Nanobody design against a Methylobacterium DUF6894 protein

The target is a DUF6894 domain-containing protein from Methylobacterium, possibly just one domain of it.

Target sequence: MPTRLYRFHCTDGHDLVADLRGKRLPTVALVRMHAERVALKLMRGGGKLDWSAWQVDVYDATGRPVTSKPFTDLLR

Starting nanobody: EVQLVESGGGLVQPGGSLRLSCAASGGAFNYGSYGWFRQAPGKEREFVAAITPLLGITAYADSVKGRFTISADNSKNTAYLQMNSLKPEDTAVYYCAKLNANRDYDWGQGTLVTVSS

The two are predicted to dock like this:
């Protein structure tokens, strides 16, 4: 499968933690897995912050939205 | 509200080095993405470098790769631009910027860098 470039930005609607490089991935399943990894990495690095308003917004190379996942979905 | 204050600009000879600082206040530094842009007289503002500290990600314009290094110190709420091997073409006002949630920039006031004999 050919890989495509995706960008994994995190936001609470005020601040933006931008994915400046992106990641090339061949499947939507891997895109969803990487979105989870990005969110978990941010929460680990950010300490005890209230993450309830945060989400990962994934965009393709043309800037179109692909998927979005609230951080709260990852904290089960 | 985040405020950005640049410092470290000045006059330097070709081949020299400078370190620019961008101190952020009024917000959480480590939850943002920060960049440096520059504007030479009569030219449009151009991208130089950017960093997302929590993700450990950097990006550079091709014209500065290998010569400039962006870094951050979260304990000081400060981003740095280390500029080595400076050329007269690097002469510009350098601006720090924070990327906001609308994918637009909040700008600092700028610091002048002049590379000349």
């Amino acid at each position: 499968m050919p890989t495509r470039l995706y960008r994994f930005h995190c936001t609470d609607g005020h601040d933006l933690v931008a994915d400046l490089r992106g990641k090339r991935l061949p499947t939507v399943a891997l895109v969803r897995m990487h979105a989870e990894r990005v969110a978990l990495k941010l929460m680990r690095g950010g300490g005890k912050l209230d993450w309830s308003a945060w989400q990962v917004d994934v965009y393709d190379a043309t800037g179109r939205p692909v998927t979005s996942k609230p951080f709260t979905d990852l904290l089960r | 509200e985040v405020q950005l204050v640049e410092s470290g600009g000045g006059l330097v000879q070709p081949g020299g080095s400078l370190r620019l600082s961008c101190a952020a206040s009024g917000g959480a530094f480590n939850y943002g993405s920060y960049g440096w842009f520059r504007q030479a007289p009569g030219k449009e503002r151009e991208f130089v470098a950017a960093i997302t500290p929590l993700l450990g990600i950097t990006a550079y314009a091709d014209s500065v790769k290998g010569r400039f290094t962006i870094s951050a110190d979260n304990s000081k709420n400060t981003a740095y631009l280390q500029m080595n091997s400076l050329k007269p073409e690097d002469t510009a006002v350098y601006y720090c910027a924070k990327l906001n949630a609308n994918r637009d920039y909040d700008w600092g006031q700028g610091t002048l860098v002049t590379v000349s004999s």

The site comprises a target loop running from H14 to R21, helical residues L42, G45 and G46, and further loop residues L49, W51 and W54. Numbering is sequential along each chain and follows no antibody scheme. Nothing here is measured: structures and outcomes alike are computed. Each variant is made from, and compared with, the working design, the best so far.

1. Binder N30 in CDR1 has no stable contact. In CDR2, T52 lies against target V17, A18 and L20 and hydrogen-bonds to the A18 backbone, while I57 touches target L20 and R21. What is the expected outcome of N30Q, T52M and I57Y together? Probably diminished binding. No reliable complex emerges. Methionine lacks threonine's hydroxyl, a possible cost, but the mutations cannot be separated.

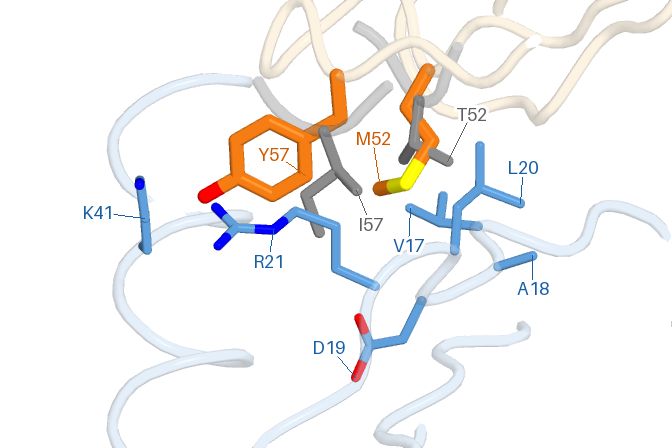
T52M and I57Y near target V17 to R21 and K41, with old side chains gray, new ones orange and target residues blue. Dashes in these pictures mark polar contacts in a single prediction; a bond that most other predictions lack is treated as absent in the text.

2. Binder S33 in CDR1 hydrogen-bonds to the target's A18 backbone, and L99 in CDR3 rests on target L16. Would S33G with L99F hurt the binder's grip? Yes, it is predicted to weaken binding. The binder's placement becomes uncertain. Losing the serine hydroxyl or adding a bulky ring could be responsible.

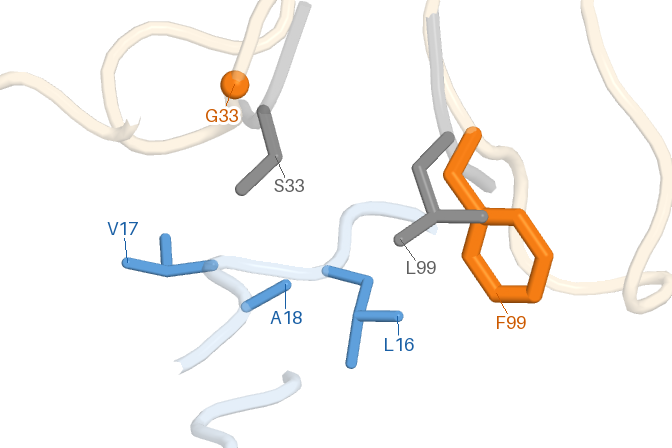
S33G and L99F, laid onto the earlier design's pose, beside target L16, V17 and A18.

3. Binder G32 in CDR1 grazes target L16 and V17, and A50 in CDR2 meets target L20. Does a variant with G32F and A50M bind less well? Yes, in the prediction. It finds no convincing pose, so we can only suspect that one of the larger side chains fits poorly.

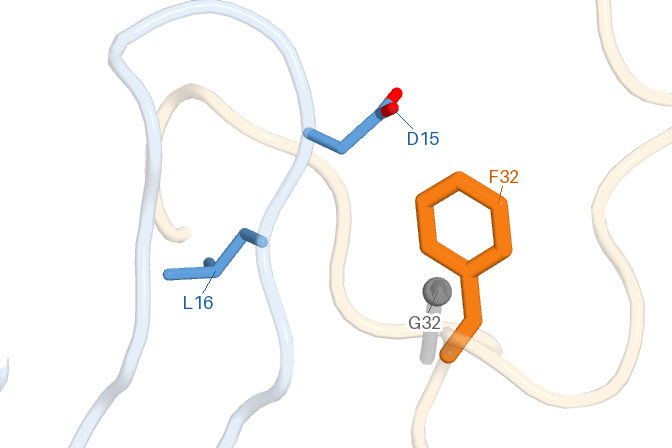
G32F beside target D15 and L16.

4. Binder R103 in CDR3 leans on target Y59. Would R103Y make the binder better? Probably not; it looks unchanged. The tyrosine settles against target H9 and L16 instead, apparently an even trade, and the working design keeps arginine.

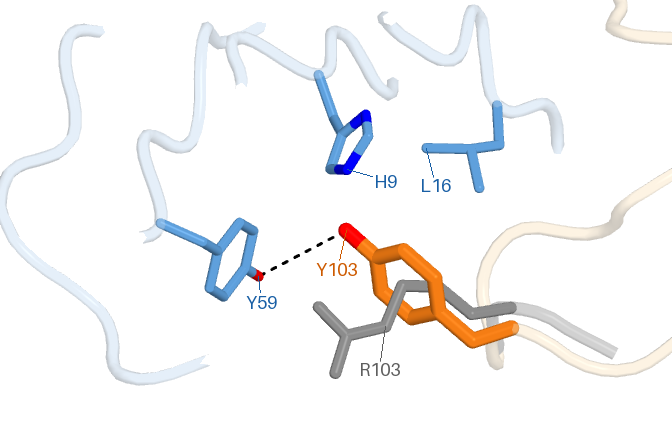
R103Y with target H9, L16 and Y59.

5. Binder I51 in CDR2 only brushes target L20. Will I51F let the binder engage more strongly? No, less strongly, as modelled. No dependable pose appears, and the contacts do not explain why. This position commonly faces into a nanobody's own fold, where a ring might disturb the loop.

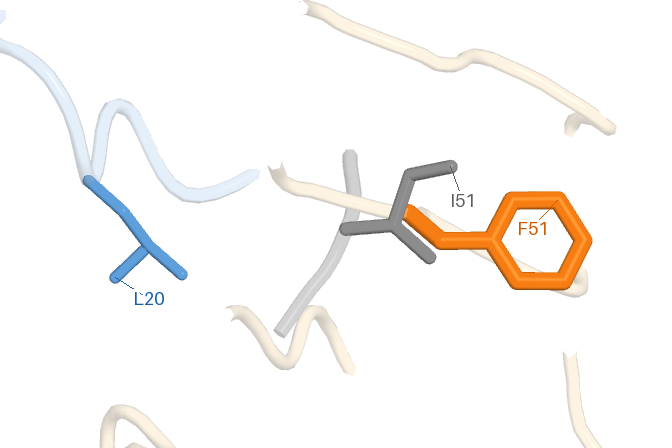
I51F near target L20.

6. Binder L54 in CDR2 sits against the target helix at L42 and G46. Would L54T be expected to raise or lower binding? Lower it, most likely. The complex is no longer well defined, perhaps because a short, polar side chain covers this nonpolar patch poorly. The starting sequence remains the working design.

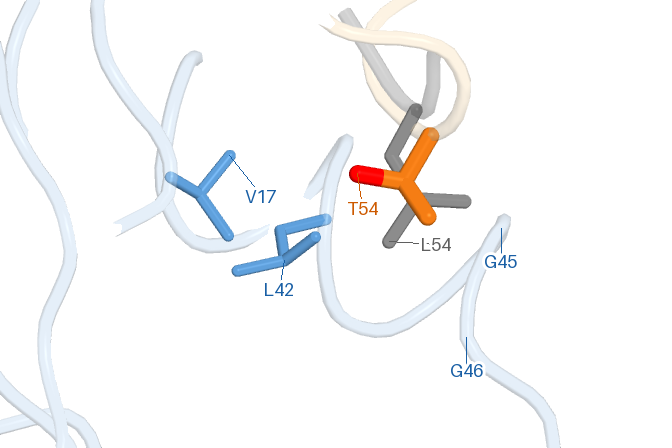
L54T with target V17, L42, G45 and G46.

7. Binder Y31 in CDR1 contacts target L49 and W54; in CDR3, L99 touches target L16, and A101 target G13 and H14. What should we expect from Y31G, L99R and A101N? Probably unchanged binding. G31 and N101 make only glancing contact, while R99 lies along target L16 and A18. Binder T58 lets go of target R21, and R103 of target Y59. Binder F29 moves onto target D15, V17 and L49, possibly standing in for the missing ring. The variant is not kept.

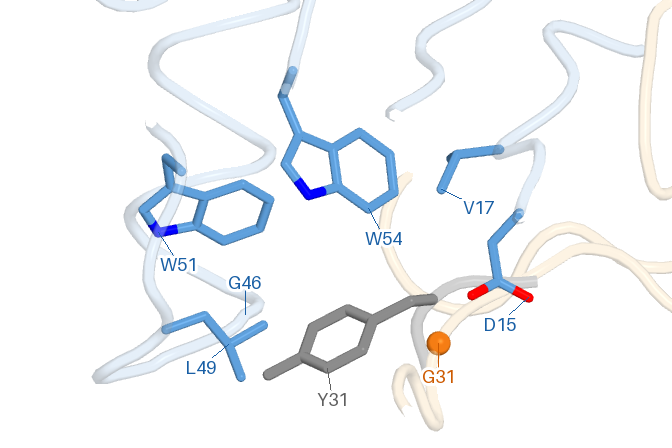
Y31G among target D15, V17, G46, L49, W51 and W54.

8. Return to binder S33, bonded to the target's A18 backbone, and L99, on target L16. Would S33T with L99I hurt the grip? No, predicted binding improves greatly, and this becomes the working design. T33 packs against target A18, hydrogen-bonds to the L16 and A18 backbone, and pairs its own backbone with L16. I99 hardly reaches the target. Binder N100 gains target H14, while T58 releases target R21 and T52 leaves target L20. Threonine's hydroxyl and added methyl plausibly suit this exposed backbone, though neither mutation is tested alone.

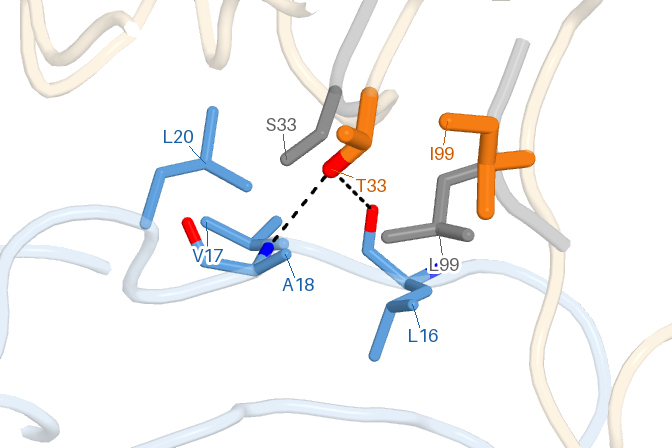
S33T and L99I beside target L16, V17, A18 and L20.

9. Binder L55 in CDR2 now rests on target V17. Does the L55Y variant bind less well? No, about as well, by prediction. Tyrosine keeps V17, adds target K41 and hydrogen-bonds to the target's L42 backbone. However, binder T52 shifts from V17 to L20 and loses its A18 bond, and binder I57 leaves L20. Gains and losses seem to cancel, and leucine stays.

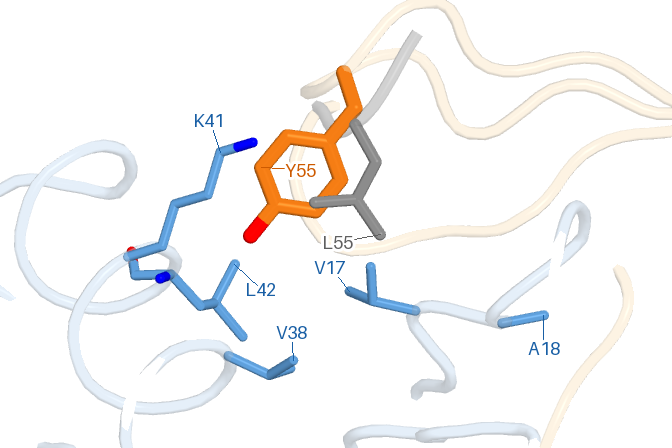
L55Y with target V17, A18, V38, K41 and L42.

10. Binder L54 touches target L42, and D104 in CDR3 skims target H14. Would L54W with D104Q make the binder better? Probably not; it looks much the same. The new tryptophan covers target L42 and G45, Q104 has no lasting contact, and binder Y31 gains L42 and a bond to the G45 backbone. The helix seems to tolerate a large nonpolar group, but neither mutation is carried forward.

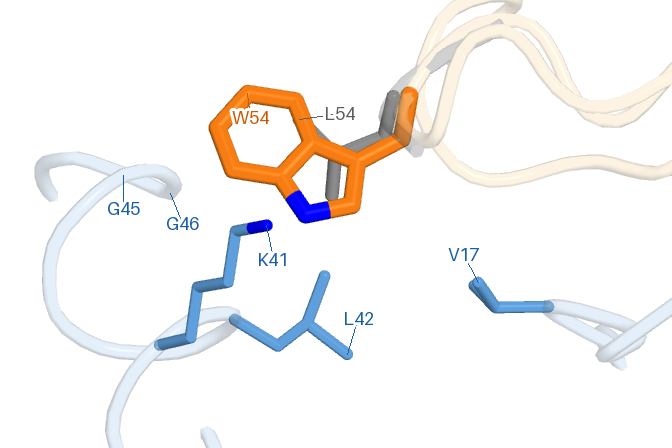
L54W with target V17, K41, L42, G45 and G46.

11. Binder T52 lies on target V17 and A18, bonded to the A18 backbone. Will T52M alone give stronger engagement? No, the prediction is weaker. Methionine retains only V17, and binder L55 slips from V17 to target K41. The missing hydroxyl and extra length are likely causes.

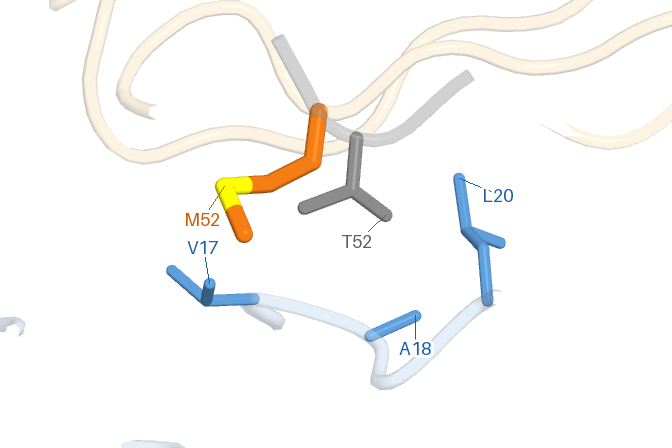
T52M beside target V17, A18 and L20.

12. Binder T33 packs on target A18 and bonds to the backbone of L16 and A18. Would T33L be expected to raise or lower binding? Lower it, most likely, and by a lot. The backbone pairing with L16 survives, but the side-chain hydrogen bonds vanish. Leucine touches A18 and L20, while binder A50 loses L20. New contacts from binder Y31 to target W54 and binder L55 to target K41 do not compensate. Leucine probably covers polar backbone groups without satisfying them.

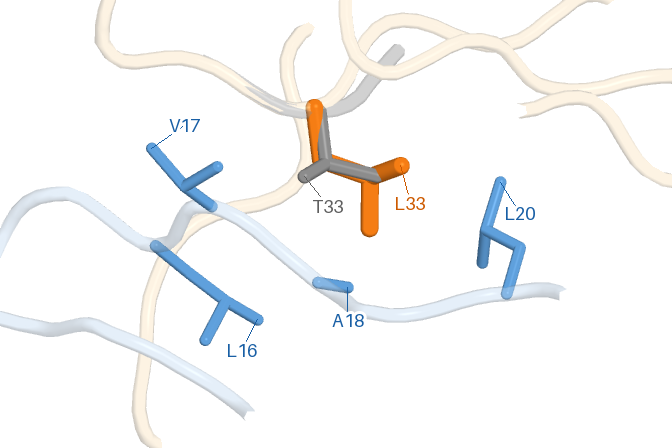
T33L beside target L16, V17, A18 and L20.

13. Binder I57 lies against target L20 and R21. What is the expected outcome of I57Q? Probably improved binding, and it joins the working design. Glutamine still packs on R21 and now hydrogen-bonds to target D19 and the backbone of L20 and R21, while binder T52 regains L20. An amide can both donate and accept hydrogen bonds, which likely suits this end of the loop.

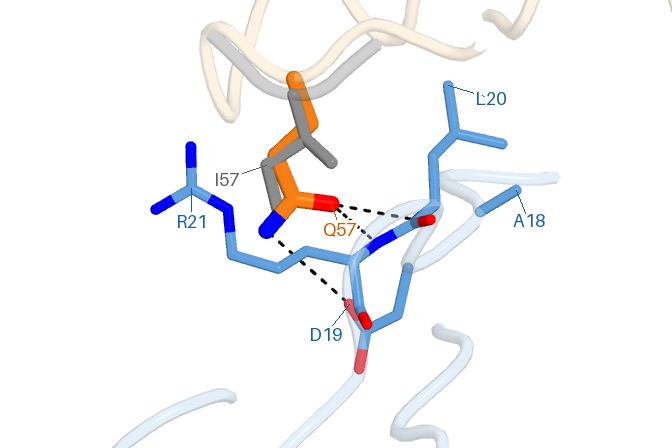
I57Q with target A18, D19, L20 and R21.

14. Binder T52 now touches target V17, A18 and L20, still bonded to the A18 backbone. Would T52L hurt the grip? Yes, modelled binding weakens. Leucine keeps the same packing partners but cannot make the hydrogen bond. Binder Q57 gains L20, and binder L55 loses V17. As with methionine, nonpolar bulk seems a poor substitute for the hydroxyl.

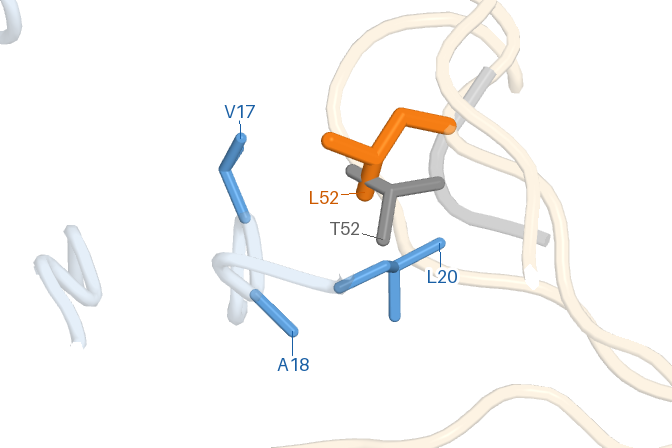
T52L beside target V17, A18 and L20.

15. Binder G32 grazes target L16, binder L54 meets target L42 and G46, and binder A101 packs on target H14 and pairs with its backbone. Does a variant with G32R, L54I and A101G bind less well? No, it is predicted to bind better and becomes the working design. R32 forms a salt bridge with target D15, and I54 spans target V17 and L42. Binder Y31 adds V17, L42 and a bond to the target's G45 backbone. Binder G101 and N100 give up H14, and T52 loses L20. The charge pair is an appealing explanation, but no mutation is isolated.

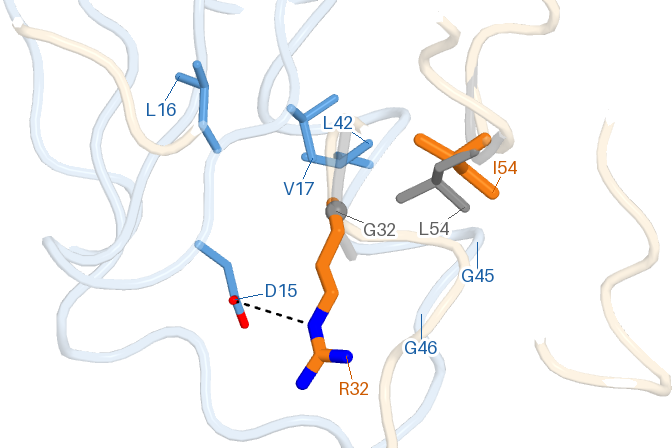
G32R and L54I with target D15, L16, V17, L42, G45 and G46.

16. In CDR2, binder G56 brushes target R21, A59 brushes target L20, and Q57 packs on both and bonds to their backbone. Would G56A, Q57P and A59T make the binder better? Probably not; it looks worse. A56 has no stable contact, T59 meets L20, and P57 touches R21 without hydrogen bonding. Binder T52 loses packing on target A18 and I54 on target L42, though Y31 bonds to the L42 backbone. Losing the amide is a plausible cause, but the other mutations may contribute.

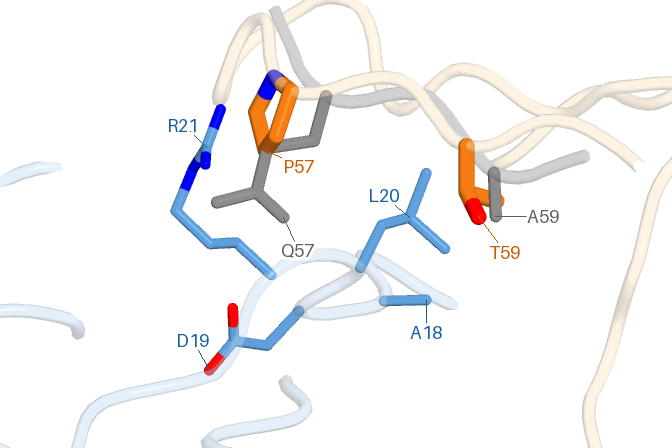
Q57P and A59T with target A18, D19, L20 and R21.

The best design overall is variant 15, carrying G32R, S33T, L54I, I57Q, L99I and A101G. Its interface is confidently modelled, and its predicted binding is far better than at the start.

Final nanobody: EVQLVESGGGLVQPGGSLRLSCAASGGAFNYRTYGWFRQAPGKEREFVAAITPILGQTAYADSVKGRFTISADNSKNTAYLQMNSLKPEDTAVYYCAKINGNRDYDWGQGTLVTVSS

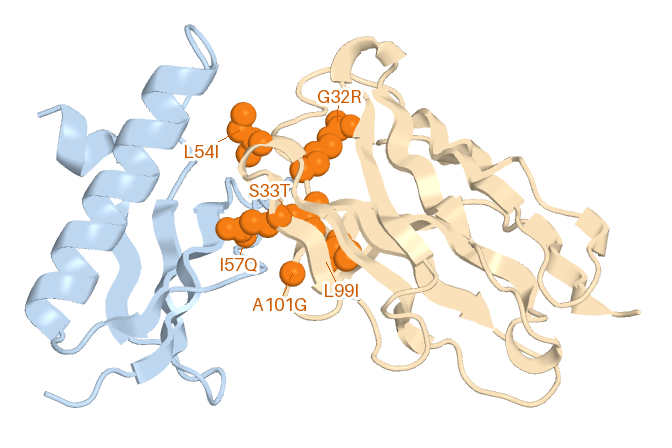
The final complex, with the target pale blue, the binder pale orange and side chains that differ from the start as orange spheres.

So what does this target want? The predictions favor polar side chains along its exposed loop backbone: threonine at binder 33 for target L16 and A18, threonine at binder 52 for A18, and glutamine at binder 57 for L20 and R21. Binder R32 and K98 supply positive charge beside target D15, although their individual value is untested. Nonpolar contacts complete the interface: binder A50 on target L20, I54 on V17 and L42, L55 on V17, and Y31 between the helix and target L49, W51 and W54. Binder positions 55 and 103 tolerate tyrosine without predicted gain.

The predictions disfavor replacing the hydroxyls at binder 33 or 52 with larger nonpolar groups, placing phenylalanine at 51, or putting threonine at 54. Glycine at 33, phenylalanine at 32 or 99, methionine at 50, and tyrosine or proline at 57 deserve caution, though each fares poorly only alongside other mutations.